User: The target is IMPACT family member yvyE from Wohlfahrtiimonas.

Target sequence: MTETYFEIAANVHSEFTEQKSKFLGFAHRVQSEEEIKAIIADLRAMHPNANHVCYAYRLGKHYELYRFSDDGEPGGTAGRPIFGQIEAFKVTNVLVAVVRYFGGIKLGTGGLVANYQKSARLTLDAAQVIEHKILQSLQFVYDYDVTSDIQQLLHVSKAVVEATDYAERCVCTVSLEPSQIDDFKHKLIQIKNTQLLSP

Starting binder: MKEELDKASMEQVKLLLRFNEESKKVEDEEKRERLEDKLDKVFDKYSYYLEKLENGYEPDEEEAELAIKVLKYFNDLIRKAIEELKK

The predicted pose of the binder on its target:
Amino acid sequence: MTETYFEIAANVHSEFTEQKSKFLGFAHRVQSEEEIKAIIADLRAMHPNANHVCYAYRLGKHYELYRFSDDGEPGGTAGRPIFGQIEAFKVTNVLVAVVRYFGGIKLGTGGLVANYQKSARLTLDAAQVIEHKILQSLQFVYDYDVTSDIQQLLHVSKAVVEATDYAERCVCTVSLEPSQIDDFKHKLIQIKNTQLLSP
Amino acid sequence: MKEELDKASMEQVKLLLRFNEESKKVEDEEKRERLEDKLDKVFDKYSYYLEKLENGYEPDEEEAELAIKVLKYFNDLIRKAIEELKK
């Protein structure tokens, strides 16, 4: 159970050479698989002579979507070691990619694992990791004549107002810490003619 | 299945890292290269069965069972190779 999640603060990179093979590590902030596909395509374009572009990523505030690729390296030697470092640093919404140039000296399966892990670790070591709280959104509707009551509730609850749509009725979307949700809902329903829309 | 599969996959990474560390201690270059080549050949032969795992794809029950068997076989071979390095 977690009410927080961690991300890297900015994109970072690293580089090293092992037995003539060069490893270029890249860590990117990402929000979607579409964005990840674009970054991988750009890396391949910038490194057309690279033998492999291996990667792992994780998305979501609840760490729920992940994927990794060996990109032609022997199965299990690149993607899994990279993802292991994403797990070790406890970060999400991150892509870690490693571009490898083969240098003519065979590293072996164990050497590949060690160097892909090292590349991912050095790259993530270069990043500042920041913590975020997981917030929950509420949406509700109210009449204009209770606006001051709503504004007072929002103030005392320290709710983050994401949007208010002013039409025939006011529709407000707010974000709160999960621990504040029940109290907010309880206070809201005591204000006349309010209605919780979601959740 | 997914939890058992993830566990076996992470065990493989740990075993390969351990193999790499132990192989650096071996001065007999021919022995080290022989064991490394043996593992490399097994990985080359069976990596196809793990293809969906590398994509983060949710395998069906048959695919997951096969992948777990392949991973456990790899892990046993890596363990044996580590013990041979220590002799």
């Amino acid at each position: 159970m977690t009410e927080t999640y961690f991300e890297i603060a900015a994109n970072v990179h690293s580089e090293f050479t092992e037995q003539k093979s060069k490893f270029l590590g890249f860590a990117h902030r990402v929000q979607s698989e579409e964005e990840i596909k674009a970054i991988i395509a750009d890396l391949r374009a910038m490194h057309p002579n690279a033998n492999h572009v291996c990667y792992a990523y994780r998305l979501g505030k609840h760490y729920e979507l992940y994927r990794f690729s060996d990109d032609g390296e022997p199965g299990g030697t690149a993607g899994r070691p990279i993802f292991g470092q994403i797990e070790a640093f406890k970060v999400t919404n991150v892509l870690v990619a490693v571009v490898r140039y083969f240098g003519g000296i065979k590293l072996g399966t164990g050497g590949l694992v060690a160097n892909y892990q090292k590349s991912a670790r050095l790259t993530l070591d270069a990043a500042q990791v920041i913590e975020h709280k997981i917030l929950q959104s509420l949406q509700f509707v109210y009449d204009y004549d209770v606006t001051s009551d709503i504004q007072q509730l929002l103030h005392v609850s320290k709710a983050v107002v994401e949007a208010t749509d002013y039409a025939e009725r006011c529709v407000c979307t707010v974000s709160l810490e999960p621990s504040q949700i029940d109290d907010f809902k309880h206070k809201l329903i005591q204000i006349k003619n309010t209605q919780l829309l979601s959740p | 299945m997914k939890e058992e599969l993830d566990k076996a996959s992470m065990e493989q990474v740990k075993l390969l890292l351990r193999f790499n560390e132990e192989s650096k201690k071996v001065e007999d270059e021919e022995k080290r290269e022989r064991l490394e080549d043996k593992l490399d050949k097994v990985f080359d032969k069976y990596s196809y069965y793990l293809e969906k795992l590398e994509n983060g794809y949710e395998p069906d029950e048959e695919e997951a069972e096969l992948a777990i068997k392949v991973l456990k076989y790899f892990n046993d071979l890596i363990r044996k190779a580590i013990e041979e390095l220590k002799k």

All structures and binding effects here are computational predictions, not measurements.

The first step changes the binder's S to A at position 9, N to A at 20 and D to L at 40. These hydrogen-bond to target R80, G111 and T109 respectively, and D40 also salt-bridges target K106. Is affinity expected to increase?

Advisor: No, a decrease is expected, so the starting design remains the current lead. A9, A20 and L40 still touch the target, but losing those polar bonds together probably costs too much.

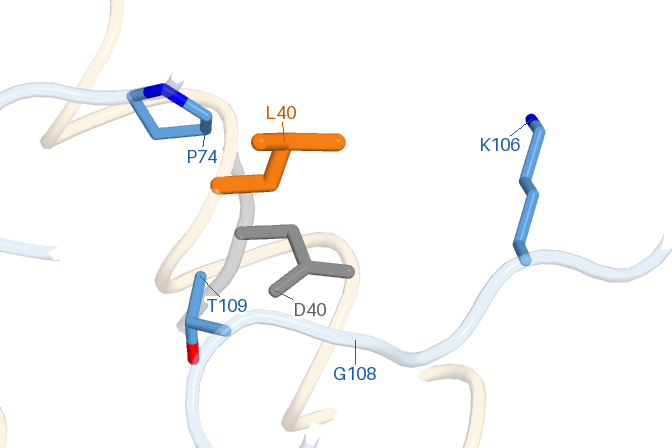
D to L at position 40 near target K106 and T109, with the old side chain gray, the new orange and the target blue. Here and below, any dashes link polar atoms that lie close in one sampled model; the text counts only contacts that most of the models share.

User: Say whether binding rises with D to W at position 37, E to R at 54 and N to V at 55. D37 grazes target K106, while E54 and N55 make backbone hydrogen bonds with target F68 and R67.

Advisor: It doesn't; predicted binding falls. W37 finds no steady partner, and the binder's loop loses both bonds, perhaps loosening its hold.

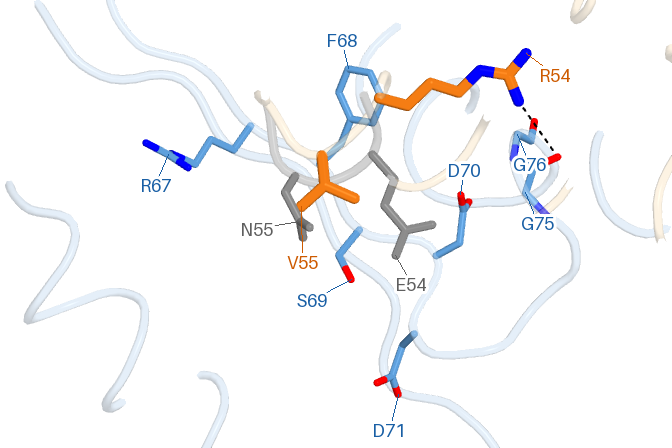
E to R at position 54 and N to V at 55, near target R67 and F68.

User: V13 rests against target R80 and P81. What happens with V to E at position 13?

Advisor: Predicted binding decreases. E13 keeps those neighbours but forms no salt bridge, and binder S9 loses its hydrogen bond. This spot seems to suit a nonpolar side chain.

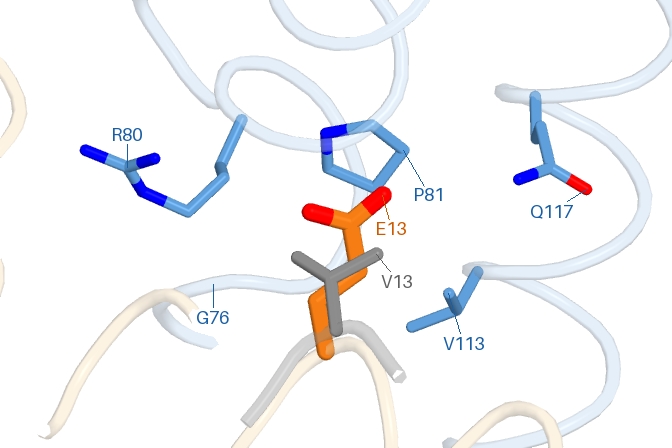
V to E at position 13, near target R80 and P81.

User: F43 leans on target T109. Would F to H at position 43 outcompete the current lead?

Advisor: Yes, plausibly; it is predicted to bind better and becomes the current lead. H43 keeps T109, reaches target P74 and G75, and hydrogen-bonds to the G75 backbone, as binder S47 now does. A polar ring likely suits this loop's exposed backbone.

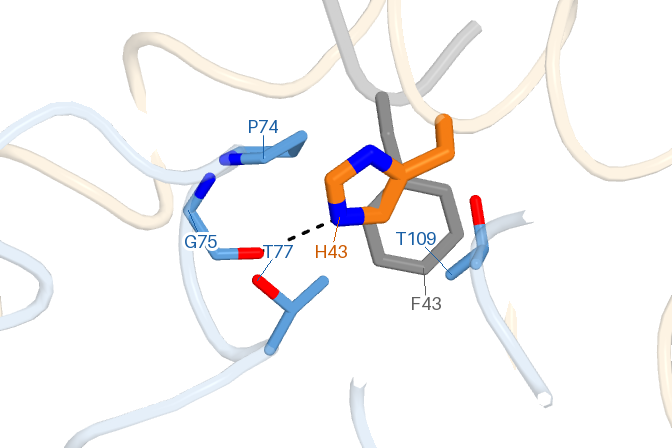
F to H at position 43, near target P74, G75 and T109.

User: Are V to F at position 13, E to H at 54 and N to Q at 55 expected to increase affinity? The old residues touch target R80 and P81, F68, and R67 respectively.

Advisor: No, a decrease is expected. F13 adds target V113, and H54 and Q55 bond to target F68, but binder D6 loses its hydrogen bond to target Y66. The contacts don't single out a cause.

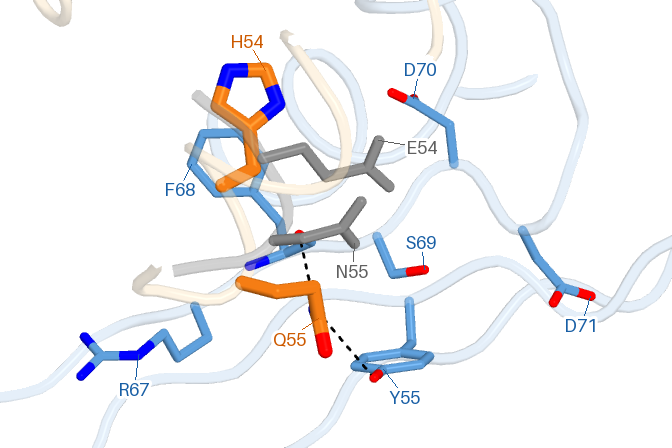
E to H at position 54 and N to Q at 55, near target Y55, R67 and F68.

User: S9 hydrogen-bonds to target R80, and D40 to target T109. Say whether S to E at position 9 with D to Q at 40 raises binding.

Advisor: It doesn't; predicted binding drops sharply, and the binder has no reliable placement. Both side chains grow longer and may no longer fit, though either could be responsible.

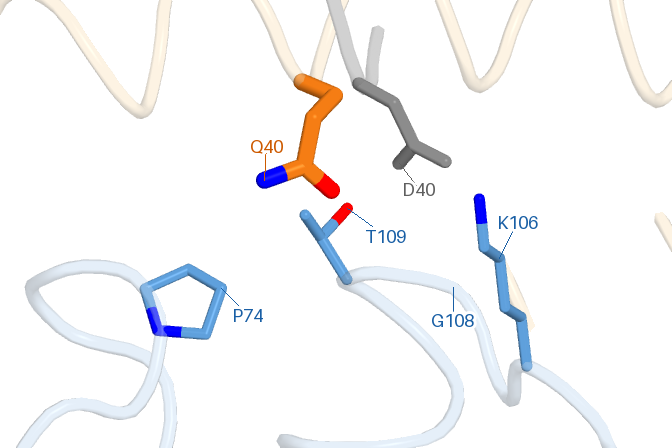
D to Q at position 40, near target K106 and T109.

User: What happens with S to A at position 9, L to S at 16 and H to E at 43? S9 bonds to target R80, L16 covers target T109 and V113, and H43 holds the G75 loop.

Advisor: Predicted binding decreases greatly, leaving the binding position uncertain. Removing both a hydrophobic side chain and the histidine ring may strip away too much support.

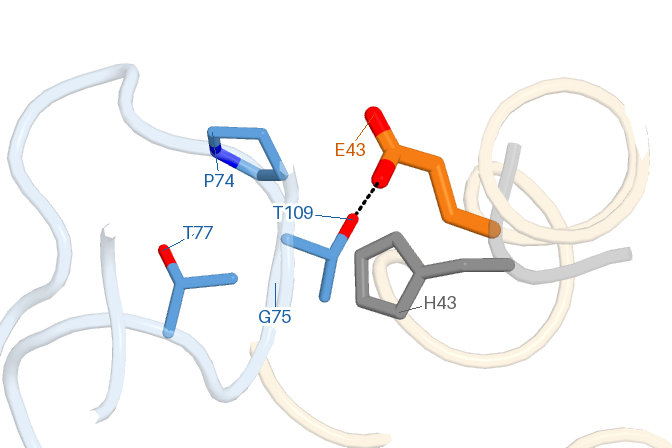
H to E at position 43, near target P74, G75 and T109.

User: L50 lies against target G75. Would L to H at position 50 beat the current lead?

Advisor: Plausibly not; they are predicted to be evenly matched, so the lead stays. H50 adds target G76 while binder S47 loses its hydrogen bond, perhaps an even trade.

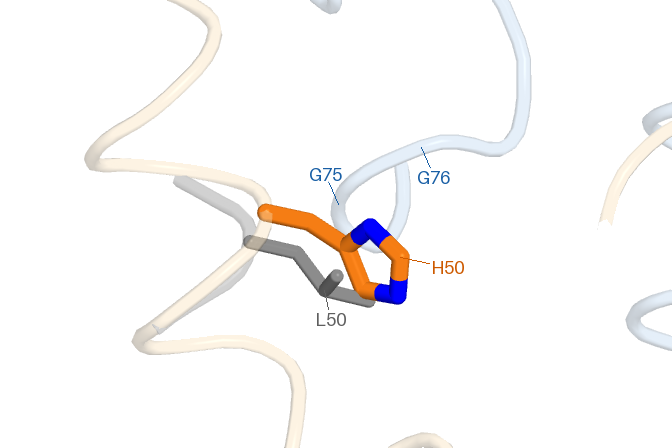
L to H at position 50, near target G75 and G76.

User: Are N to Y at position 20, D to Y at 40 and N to Y at 55 expected to increase affinity? N20 touches target G110, while D40 and N55 bond to target T109 and R67.

Advisor: No, a decrease is expected. Y20 spreads onto target G111 and A114, but Y40 and Y55 give up hydrogen bonds for simple packing, which may outweigh that.

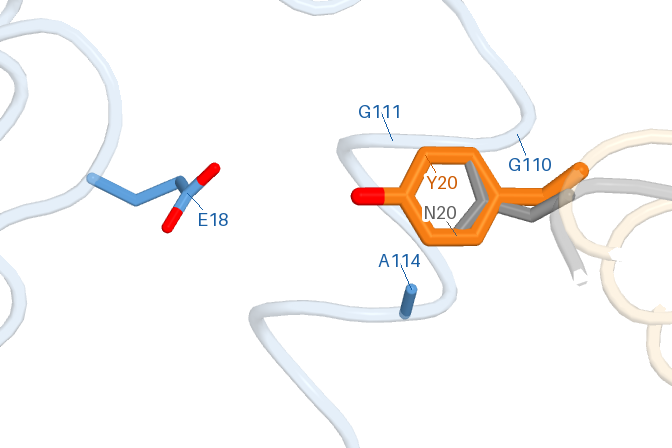
N to Y at position 20, near target G110, G111 and A114.

User: Say whether N to H at position 20, L to H at 50 and E to N at 51 raise binding. N20 touches target G110, L50 touches target G75, and E51 skims target E73 and G75.

Advisor: They do in the prediction, and all three enter the current lead. H20 covers target G110, G111 and A114, and N51 replaces binder S47 in bonding to the G75 backbone. Since H50 alone was neutral, H20 or N51 probably contributes; a flat ring should sit well on glycines.

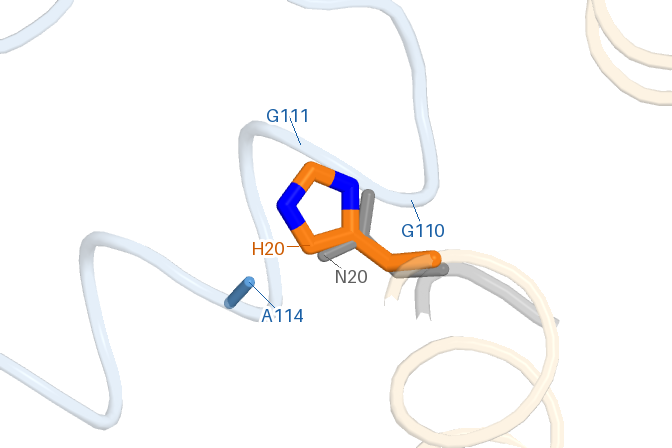
N to H at position 20, near target G110, G111 and A114.

User: What happens with L to V at position 17 and E to D at 54? L17 touches target V113, A114 and Q117; E54 touches target S69 and bonds to the backbone of target D70.

Advisor: Predicted binding stays put, and neither substitution is kept. V17 lets go of Q117, and D54 shifts to target F68, losing the bond. The pair could conceal opposing effects.

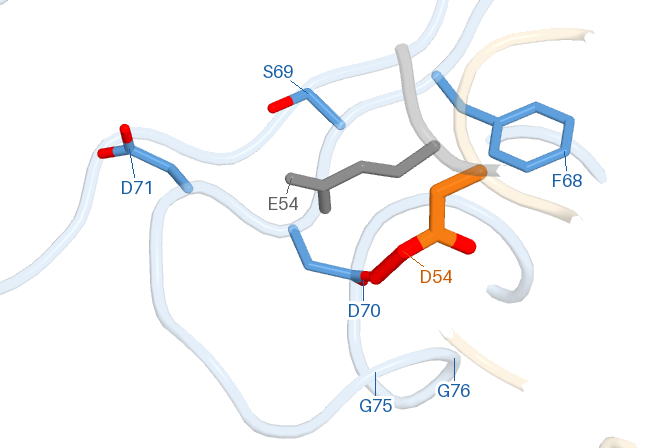
E to D at position 54, near target F68, S69 and D70.

User: S9 bonds to target R80, and H20 spans target G110, G111 and A114. Would S to D at position 9 with H to I at 20 outcompete the current lead?

Advisor: No, it is predicted to lose by a wide margin. D9 gains a salt bridge with R80, but I20 reaches only G110. The lost ring coverage may matter more than the charge pair.

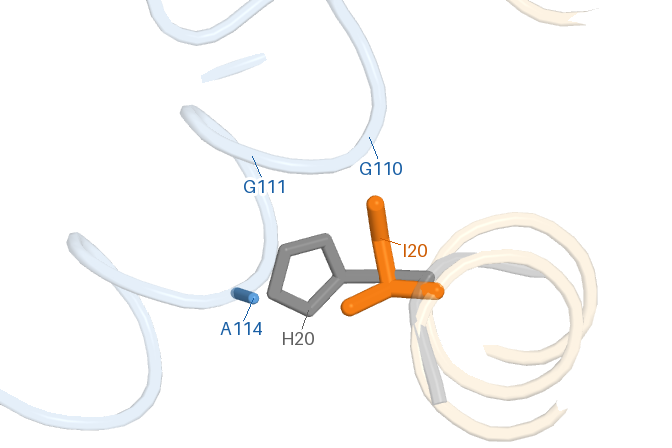
H to I at position 20, near target G110, G111 and A114.

User: Are L to D at position 17 and D to S at 40 expected to increase affinity? L17 sits on target V113, A114 and Q117, and D40 bonds to target T109.

Advisor: No, a large decrease is expected, with no dependable bound arrangement. Putting charge on a hydrophobic patch while removing the aspartate's bonds could hurt twice.

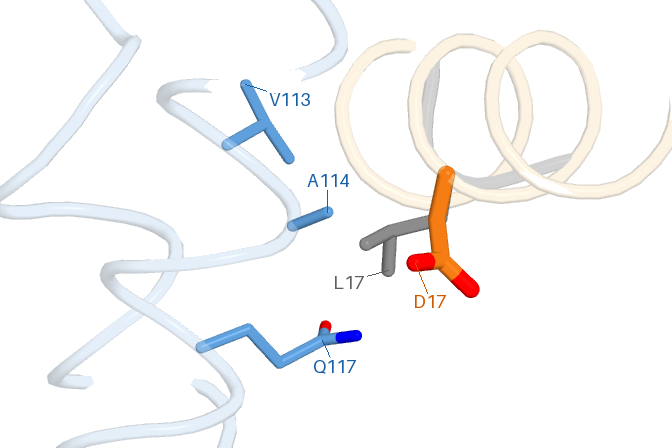
L to D at position 17, near target V113, A114 and Q117.

User: Say whether H to N at position 20 with G to Y at 56 raises binding. H20 covers target G110, G111 and A114, and G56 brushes target R67.

Advisor: It doesn't; predicted binding falls steeply. Y56 meets R67, but N20 retains only G110. This again suggests the ring matters, although replacing a flexible loop glycine could also strain the binder.

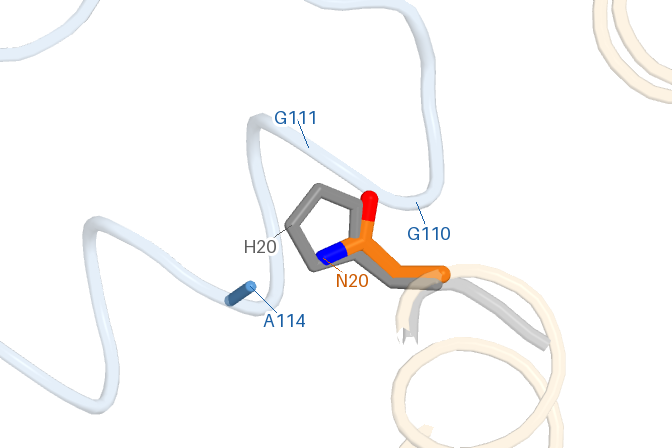
H to N at position 20, near target G110, G111 and A114.

User: What happens with S to A at position 9, E to D at 54 and K to E at 80? S9 bonds to target R80 and E54 to target D70, while binder K80 has no lasting target contact.

Advisor: Predicted binding decreases. A9 rests on R80, D54 keeps the backbone bond, and E80 still has no partner. Binder H43 packs less against target P74 and G75, which may contribute.

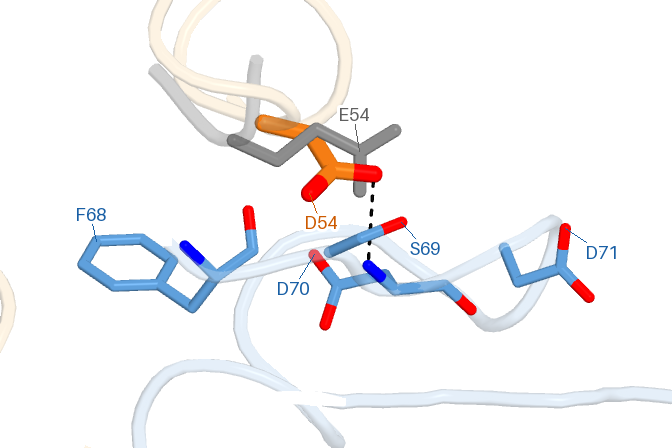
E to D at position 54, near target S69 and D70.

User: Would E to D at position 54 alone beat the current lead? E54 touches target S69 and D70, bonding to the latter's backbone.

Advisor: No, it is predicted to lose. D54 gives up those contacts yet remains near the negative D70. The shorter side chain seems to keep the repulsion with less to offset it.

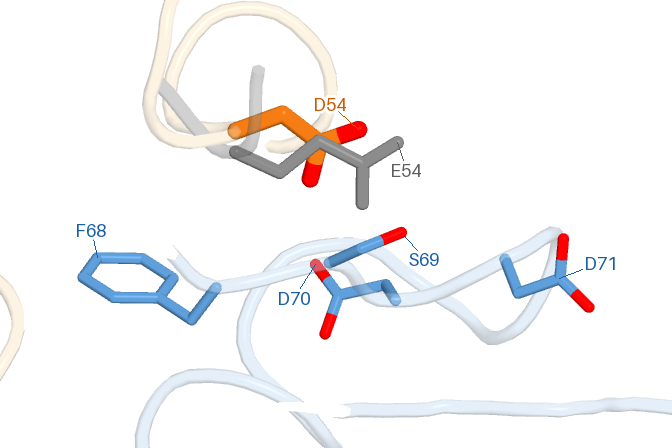
E to D at position 54, near target S69 and D70.

User: Are S to A at position 9 and L to V at 17 expected to increase affinity? S9 bonds to target R80, and L17 touches target V113, A114 and Q117.

Advisor: Yes, an increase is expected, and this becomes the current lead. A9 nestles against R80, V17 keeps V113 and A114, and binder M10 reaches target G84. Smaller side chains may let the helix settle closer. Neither is tested alone, and their earlier appearances with E to D at position 54 may have masked a benefit.

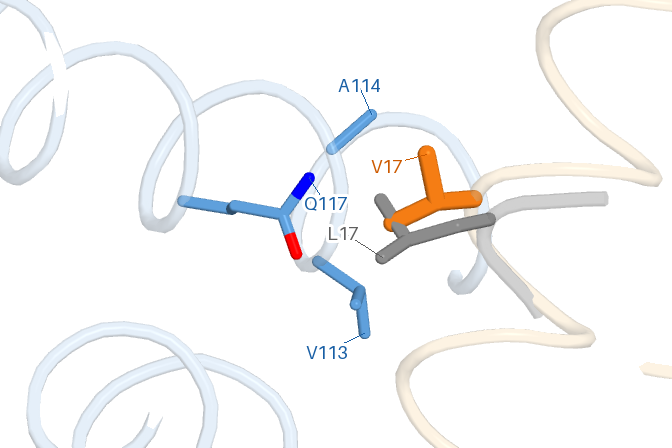
L to V at position 17, near target V113, A114 and Q117.

User: Which design is best overall, and what does this target want?

Advisor: The best is that last lead, predicted to bind far better than the start, with a confidently modelled interface. It carries A9, V17, H20, H43, H50 and N51.

Final binder: MKEELDKAAMEQVKLLVRFHEESKKVEDEEKRERLEDKLDKVHDKYSYYHNKLENGYEPDEEEAELAIKVLKYFNDLIRKAIEELKK

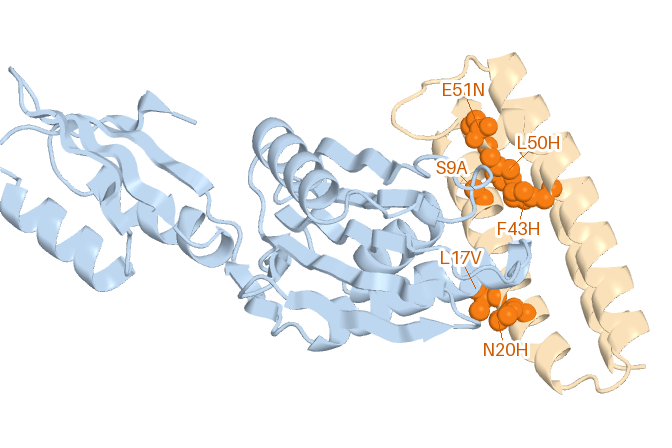
The final complex, with the target pale blue, the binder pale orange and side chains changed from the start as orange spheres.

Along the binder's first helix, the predictions favor nonpolar A9, M10, V13, L16 and V17 against the target surface around R80, P81, V113 and A114. D6 bonds to target Y66 and R80, and H20 covers target G110, G111 and A114.

On the second helix, they favor D40 for target K106 and T109, and a polar ring, H43, for the G75 backbone. Position 50 accepts L or H. In the binder's loop, E suits position 54 better than D.

The predictions argue against an acid at 13 and, less certainly because the substitutions came in groups, against acids at 9, 17 or 43, serine at 16, losing the histidine at 20, or replacing D40.